Shaping a minibinder against a DUF1694 protein

The target is a DUF1694 domain-containing protein from Priestia, possibly one domain of a longer chain.

Target sequence: MSDQLEEYLERGMYGAKETKRDERRYFLTALRENIELALKKGQVMKKDAAKIKPLLKKVKDGHLFLNGSLSYSYLSPYIQAANQHKVPFTIVQNLEADTDIGLVLTGSEGSLERDIFLD

Starting binder, 81 residues: MTREQAIAIARRLLREMRDDPVLAALDLSRPRPVEDEDGDWYVRFFNPEDPALSAEIYVSGAVRPLSPEDEVYLDDLEELQ

The site centers on a target strand running from F89 to Q93, which pairs with the binder's third strand. Nearby lie a target helix bearing Y72, S76, I79 and N83, a helical stretch with R21 and R24, and loop residues including T29 and K86.

All the complexes here are models, and every binding outcome is predicted from them rather than measured. Each variant is built on and compared with the working design, the best so far, and its substitutions are kept only if it proves superior. Substitutions always refer to the binder.

Q: In the binder's third strand, E56 pairs its backbone with target F89 and I91 and hydrogen-bonds to T90, while I57 rests against target I91. What does E56K/I57L do?

A: Predicted affinity decreases sharply, and the starting binder remains the working design. The model cannot place the variant reliably, so its contacts are unknown. Reversing a charge and removing a strand-favoring, beta-branched residue could each disturb the pairing.

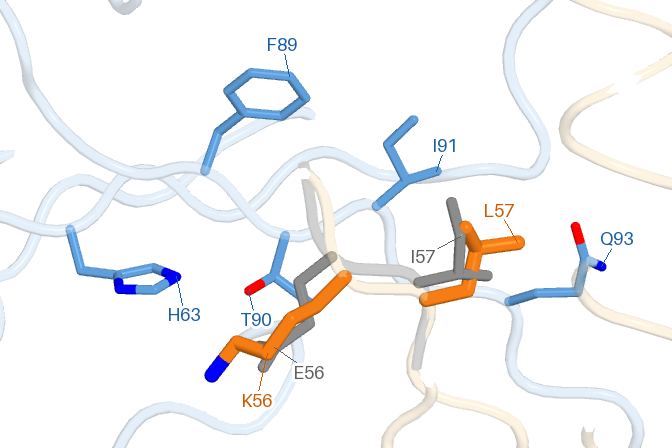
E56K/I57L beside target F89, T90 and I91, with old side chains in gray, new ones in orange and target residues in blue. Here and below, any dashes link polar atoms that lie close in one sampled model; the text counts only contacts that most of the models share.

Q: Binder loop residue D20 hydrogen-bonds to target S76. Y58, in the third strand, lies against target T29 and V92 and pairs with I91 and Q93. How does D20G/Y58L fare?

A: It is far inferior by the score. Glycine loses the S76 bond and only grazes target Y72. L58 keeps tyrosine's contacts, yet binder D36 and Y42 both release target R24. The aromatic ring may support that neighboring network, though the glycine could also contribute.

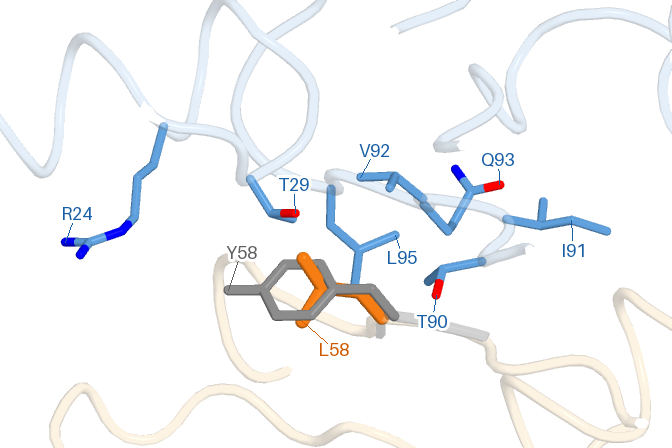
Y58L with target R24, T29 and V92.

Q: E16, in the binder's first helix, only brushes target Y72, and L74, in its third helix, has no lasting target contact. What follows from E16M/L74R?

A: Predicted affinity is essentially unchanged, and neither substitution is kept. M16 and R74 stay as remote as their predecessors, which probably explains the tolerance.

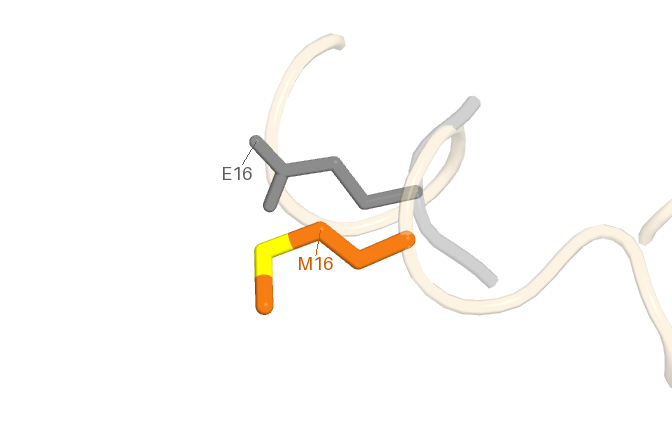
E16M, with no target residue near enough to be drawn.

Q: Binder E56 hydrogen-bonds to target T90, and loop residue S60 pairs with the backbone of target Q93 and touches N94. What about E56Q/S60T?

A: Predicted affinity decreases. Q56 retains glutamate's contacts and T60 adds a backbone bond to target L95, but binder D36 loses its salt bridge to target R24. That loss, or the removal of negative charge, may outweigh the added bond.

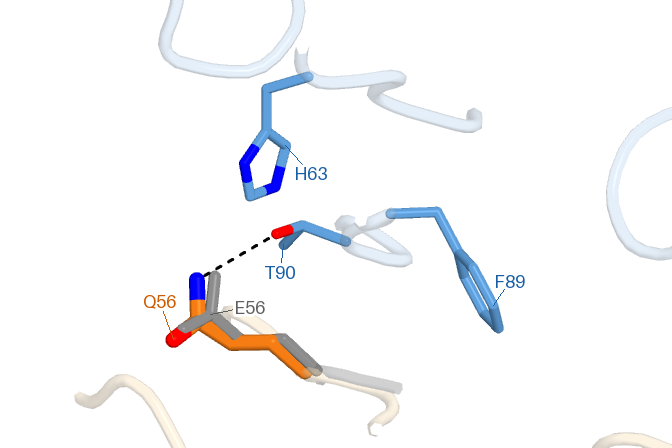
E56Q with target H63, F89 and T90.

Q: A55, in the binder's third strand, sits against target F89, while L74 is clear of the target. What is the effect of A55I/L74W?

A: The variant is much inferior by the score. I55 still meets F89 and W74 finds no partner, but binder D20 loses target S76, and V22 leaves target I79 and N83. The bulkier isoleucine plausibly pushes this part of the binder off the target helix.

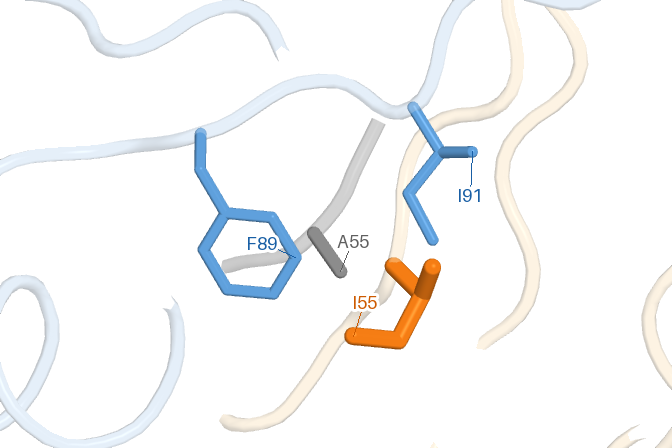
A55I with target F89 and I91.

Q: Binder D20 bonds to target S76, and S60 contacts target Q93 and N94. How does D20E/S60G compare?

A: Predicted affinity increases, and this becomes the working design. The longer E20 keeps the S76 bond and reaches target I79. G60 gives up N94 but preserves the backbone pairing, and binder Y42 gains a hydrogen bond to target T29 and contact with T90. Glycine's flexibility may let the sheet settle closer, but the two effects cannot be separated.

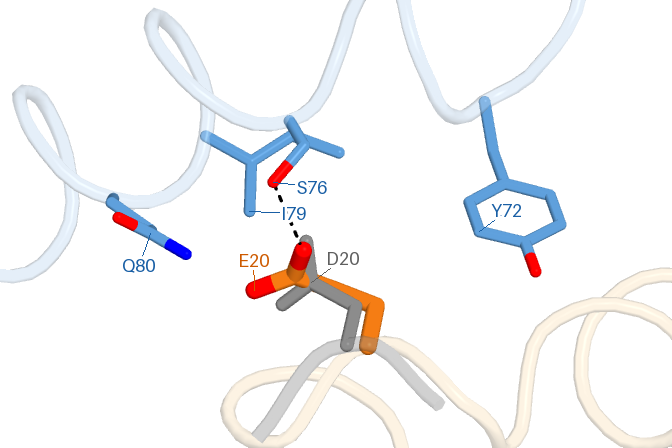
D20E with target Y72, S76 and I79.

Q: M17, in the binder's first helix, nestles against target Y72 and I91. D70, in its third helix, has no steady partner. What does M17H/D70E bring?

A: It is superior by the score, and both substitutions are carried forward. H17 touches only Y72, and E70 stays away from the target. Binder L23 gains contact with Y72 as D19 loses its hold there. Histidine's ring may suit the tyrosine, though the contacts do not clearly explain the gain.

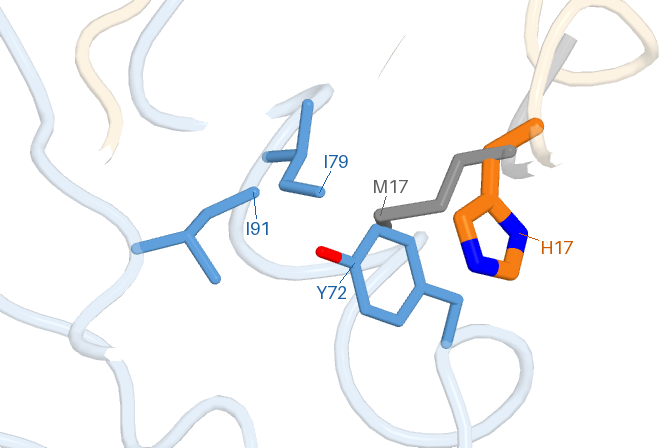
M17H with target Y72, I79 and I91.

Q: L23, in the binder's second helix, touches target Y72 and F89, and strand residue S54 grazes F89. Y58 covers target T29 and V92, and loop residue A62 meets target E96. What happens with L23E/S54V/Y58L/A62D?

A: A large decrease in predicted affinity follows. E23 hydrogen-bonds to target Y72 and Q80, V54 pairs with F89, and D62 forms a salt bridge with target R21. Although L58 keeps its contacts, binder D36 and Y42 again release target R24. The new polar bonds apparently cannot offset this, and placing a charge at a hydrophobic patch may add to the cost.

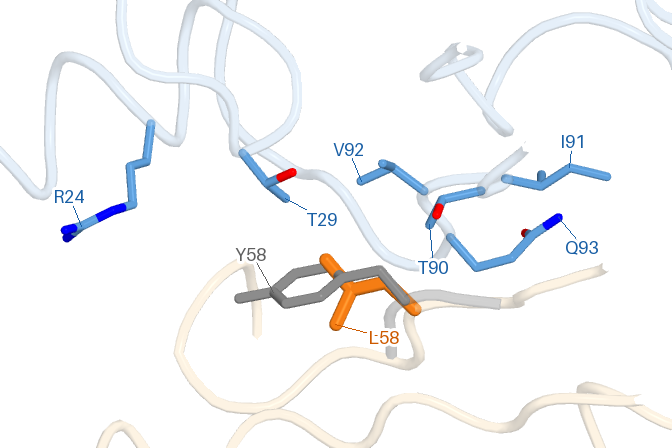
Y58L with target R24, T29 and V92.

Q: Binder H17 touches target Y72, and E20 bonds to S76. V22, in the second helix, lies against target I79, Q80, N83 and F89, and G60 pairs with Q93. Where does H17M/E20D/V22A/G60D land?

A: Far below the working design by the score. M17 regains target I91 and D20 bonds to Y72, but A22 loses all of valine's contacts. D60 trades the Q93 pairing for a salt bridge with target R25 and contacts at L95 and E96, whose negative charge is now close. Lost hydrophobic contact and charge repulsion are both likely costs.

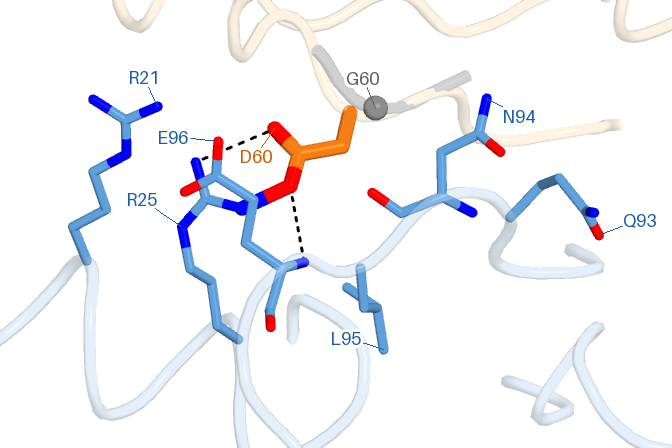
G60D with target R25, Q93, L95 and E96.

Q: L13, in the binder's first helix, leans on target Q93, and loop residue R64 skims target L95. What does L13Y/R64K do?

A: Predicted affinity holds about level, so the working design stands. Y13 reaches target I91 as well as Q93, K64 has no stable contact, and binder D38 loses a salt bridge to target R21. The gain and loss may cancel.

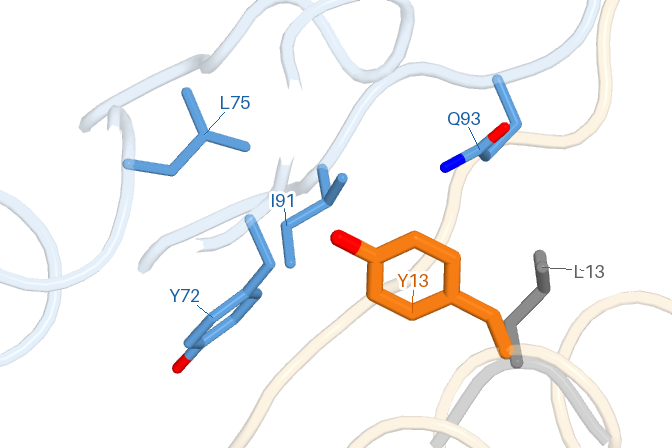
L13Y with target Y72, I91 and Q93.

Q: Binder L13 meets target Q93, E20 bonds to S76, R64 skims L95, and loop residue V63 has no steady partner. How does L13Y/E20D/V63I/R64K fare?

A: Predicted affinity increases, and all four substitutions enter the working design. Y13 now spans target Y72, I91 and Q93. D20 touches and hydrogen-bonds to Y72, I63 reaches Q93, and K64 stays free. Since L13Y/R64K alone is neutral, the gain appears to need E20D, V63I or both, perhaps to complete the packing around the new ring.

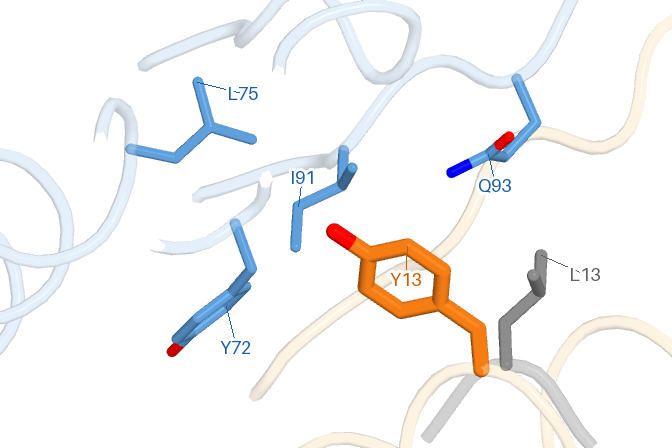
L13Y with target Y72, L75, I91 and Q93.

Q: Binder Y13 spans target Y72, I91 and Q93, and loop residue D38 forms salt bridges with target R21 and R24. I57 touches target I91, and I63 touches Q93. What comes of Y13R/D38E/I57V/I63K?

A: Predicted affinity decreases steeply. The binder shifts position, with R13 bonding to target N94 and V57 moving to Q93. E38 touches R21 but forms neither salt bridge, and K63 sits near the like charges of target R21 and R25. Replacing packing residues with cations probably suits this arginine-bearing surface poorly.

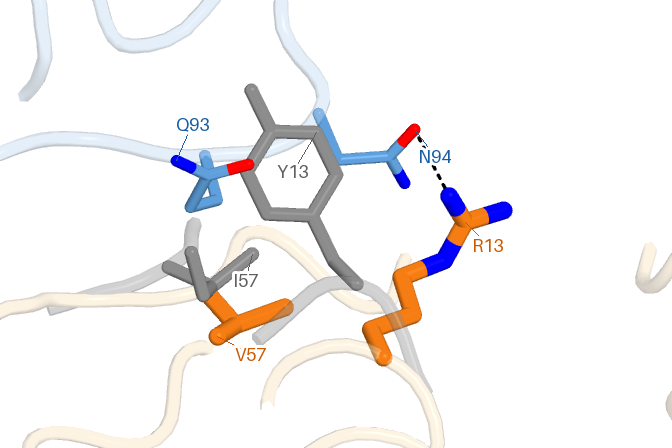
Y13R/I57V with target Q93 and N94, the old binder laid onto the new pose.

Q: Binder E56 hydrogen-bonds to target T90, and Y58 lies over target T29 and V92. What is the result of E56M/Y58L?

A: The score marks it as far inferior. Both positions keep their backbone pairing, but methionine loses the T90 hydrogen bond. Binder D36 and Y42 let go of target R24, and Y42 also loses its bond to T29. The recurring R24 loss strengthens the suspicion that leucine cannot stand in for the ring.

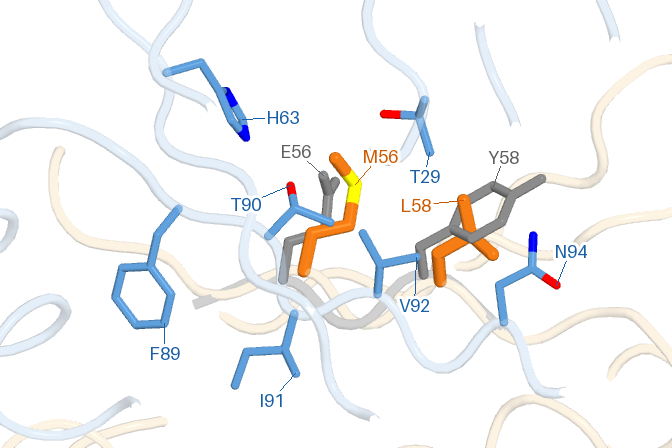
E56M/Y58L with target T29, T90 and V92.

Q: Binder L23 touches target Y72, and D36, in the first strand, forms a salt bridge with target R24. Loop residue L53 rests on target K86, and A55 on F89. What does L23I/D36S/L53Y/A55L do?

A: It greatly decreases predicted affinity. I23 and L55 keep their partners, but S36 has none and Y53 only grazes target N83. The binder moves, and its Y42 loses both hydrogen bonds. Binder V22 leaves target I79, as it does with A55I, suggesting crowding at position 55 on top of the lost salt bridge.

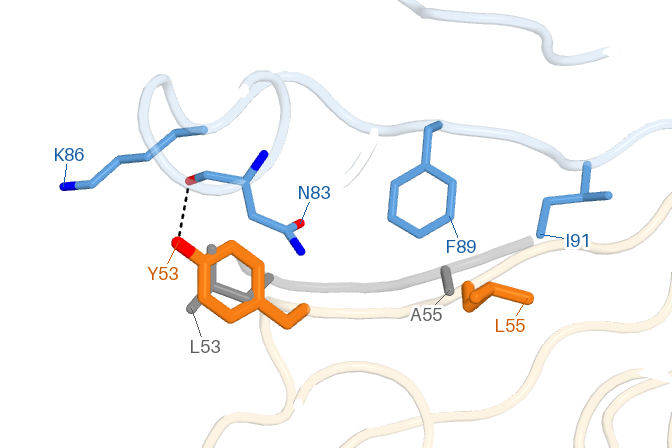
L53Y/A55L with target N83, K86 and F89.

Q: Binder loop residues D50 and L53 both engage target K86, through a salt bridge and side-chain packing respectively. How does D50I/L53F compare?

A: It is inferior by the score. F53 spreads across target N83, K86, V87, P88 and F89, but I50 has no charge to offer the lysine, and binder R44 loses its bond to the backbone of F89. Broader packing seemingly does not repay these polar losses.

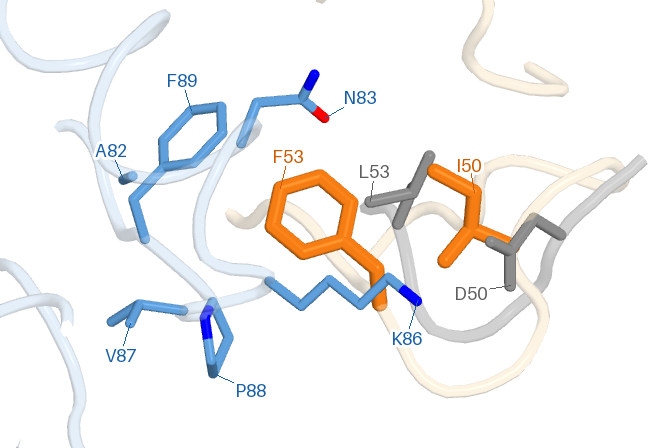
D50I/L53F with target N83, K86, P88 and F89.

Q: Binder Y13 and H17 both touch target Y72, and Y13 also covers I91 and Q93. What follows from Y13L/H17M?

A: Restoring these starting residues brings a large decrease in predicted affinity. L13 keeps I91 and Q93, and M17 touches Y72 and I91. However, binder L13 and L23 no longer reach Y72, and D20 moves its bond to target S76. The two rings together seem to organize the contacts around Y72.

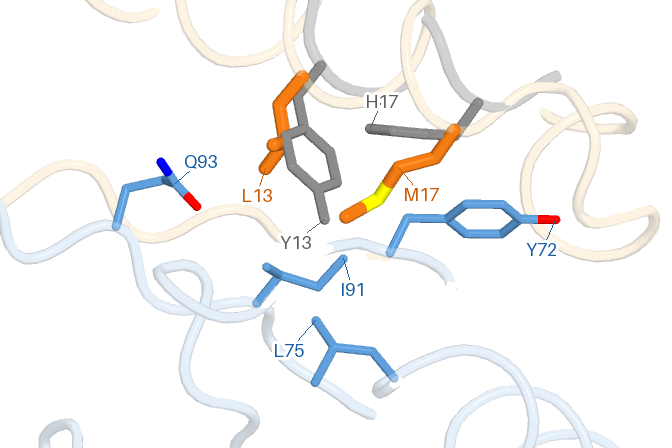
Y13L/H17M with target Y72, I91 and Q93.

Q: Y42, in the binder's second strand, hydrogen-bonds to target R24 and T29 and lies against T90, while L53 rests on target K86. What about Y42H/L53A?

A: Predicted affinity decreases markedly. H42 makes no lasting contact, A53 merely brushes target N83, and binder D36 and R44 lose their bonds to the target. Histidine probably falls short of the partners that tyrosine's hydroxyl reaches, though the smaller residue at 53 may also matter.

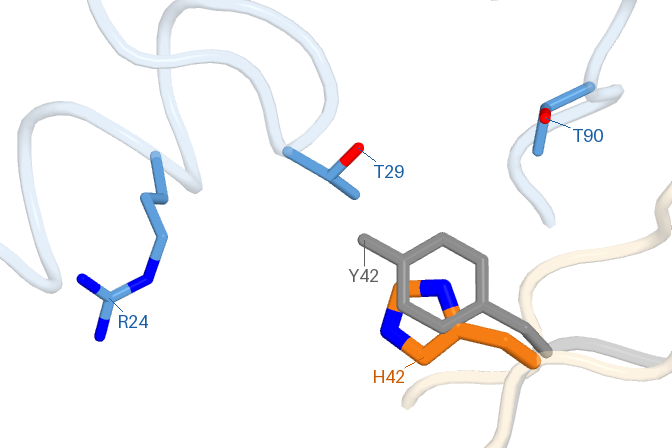
Y42H with target R24, T29 and T90.

Q: Binder S54 grazes target F89, and Y58 covers target T29 and V92. What is the effect of S54L/Y58V?

A: The variant is far inferior by the score. L54 touches target P88 and pairs with F89, and V58 adds contact with T90. Yet binder D36 and Y42 release target R24, as in every variant lacking Y58. The ring likely holds this network in place, although it is never replaced alone.

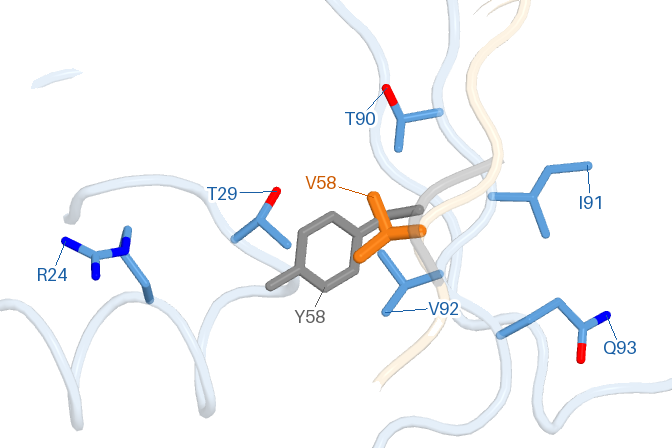
Y58V with target R24, T29, T90 and V92.

The best design overall is the one produced by L13Y/E20D/V63I/R64K. It differs from the start by L13Y/M17H/S60G/V63I/R64K/D70E, its predicted affinity is much higher, and its interface is modeled with confidence.

Final binder: MTREQAIAIARRYLREHRDDPVLAALDLSRPRPVEDEDGDWYVRFFNPEDPALSAEIYVGGAIKPLSPEEEVYLDDLEELQ

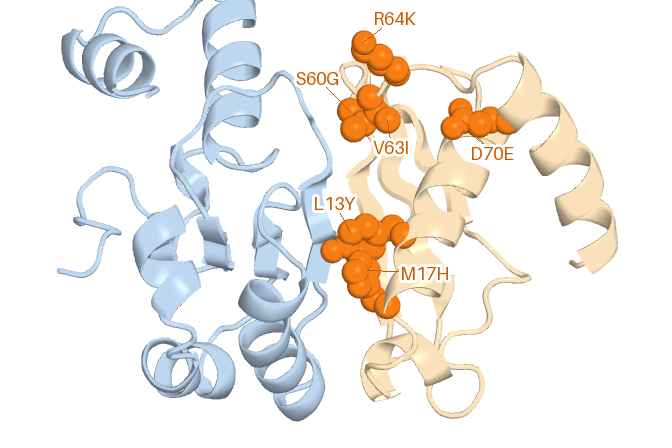
The final complex, with the target in pale blue, the binder in pale orange and side chains that differ from the start as orange spheres.

The predictions favor a binder strand paired with target F89, I91 and Q93, carrying a small A55, glutamate at 56, isoleucine at 57 and an aromatic Y58, with glycine in the following loop at 60. Around target Y72 and Q93 they favor the rings of binder Y13 and H17, supported by D20, L23 and I63, while V22 supplies hydrophobic contact with target I79 and F89. The target's positive residues are best met by binder acids, with D36 and D38 at R24 and R21 and D50 at K86, and binder Y42 links target R24 to T29.

Because the substitutions come in groups, these preferences are inferences. The predictions weigh against bulk at binder position 55, trimming V22 or Y42, aliphatic residues at 58, removing interface acids, and placing like charges near target R21, R25 or E96. Above all, they disfavor new contacts that come at the expense of the network around target R24.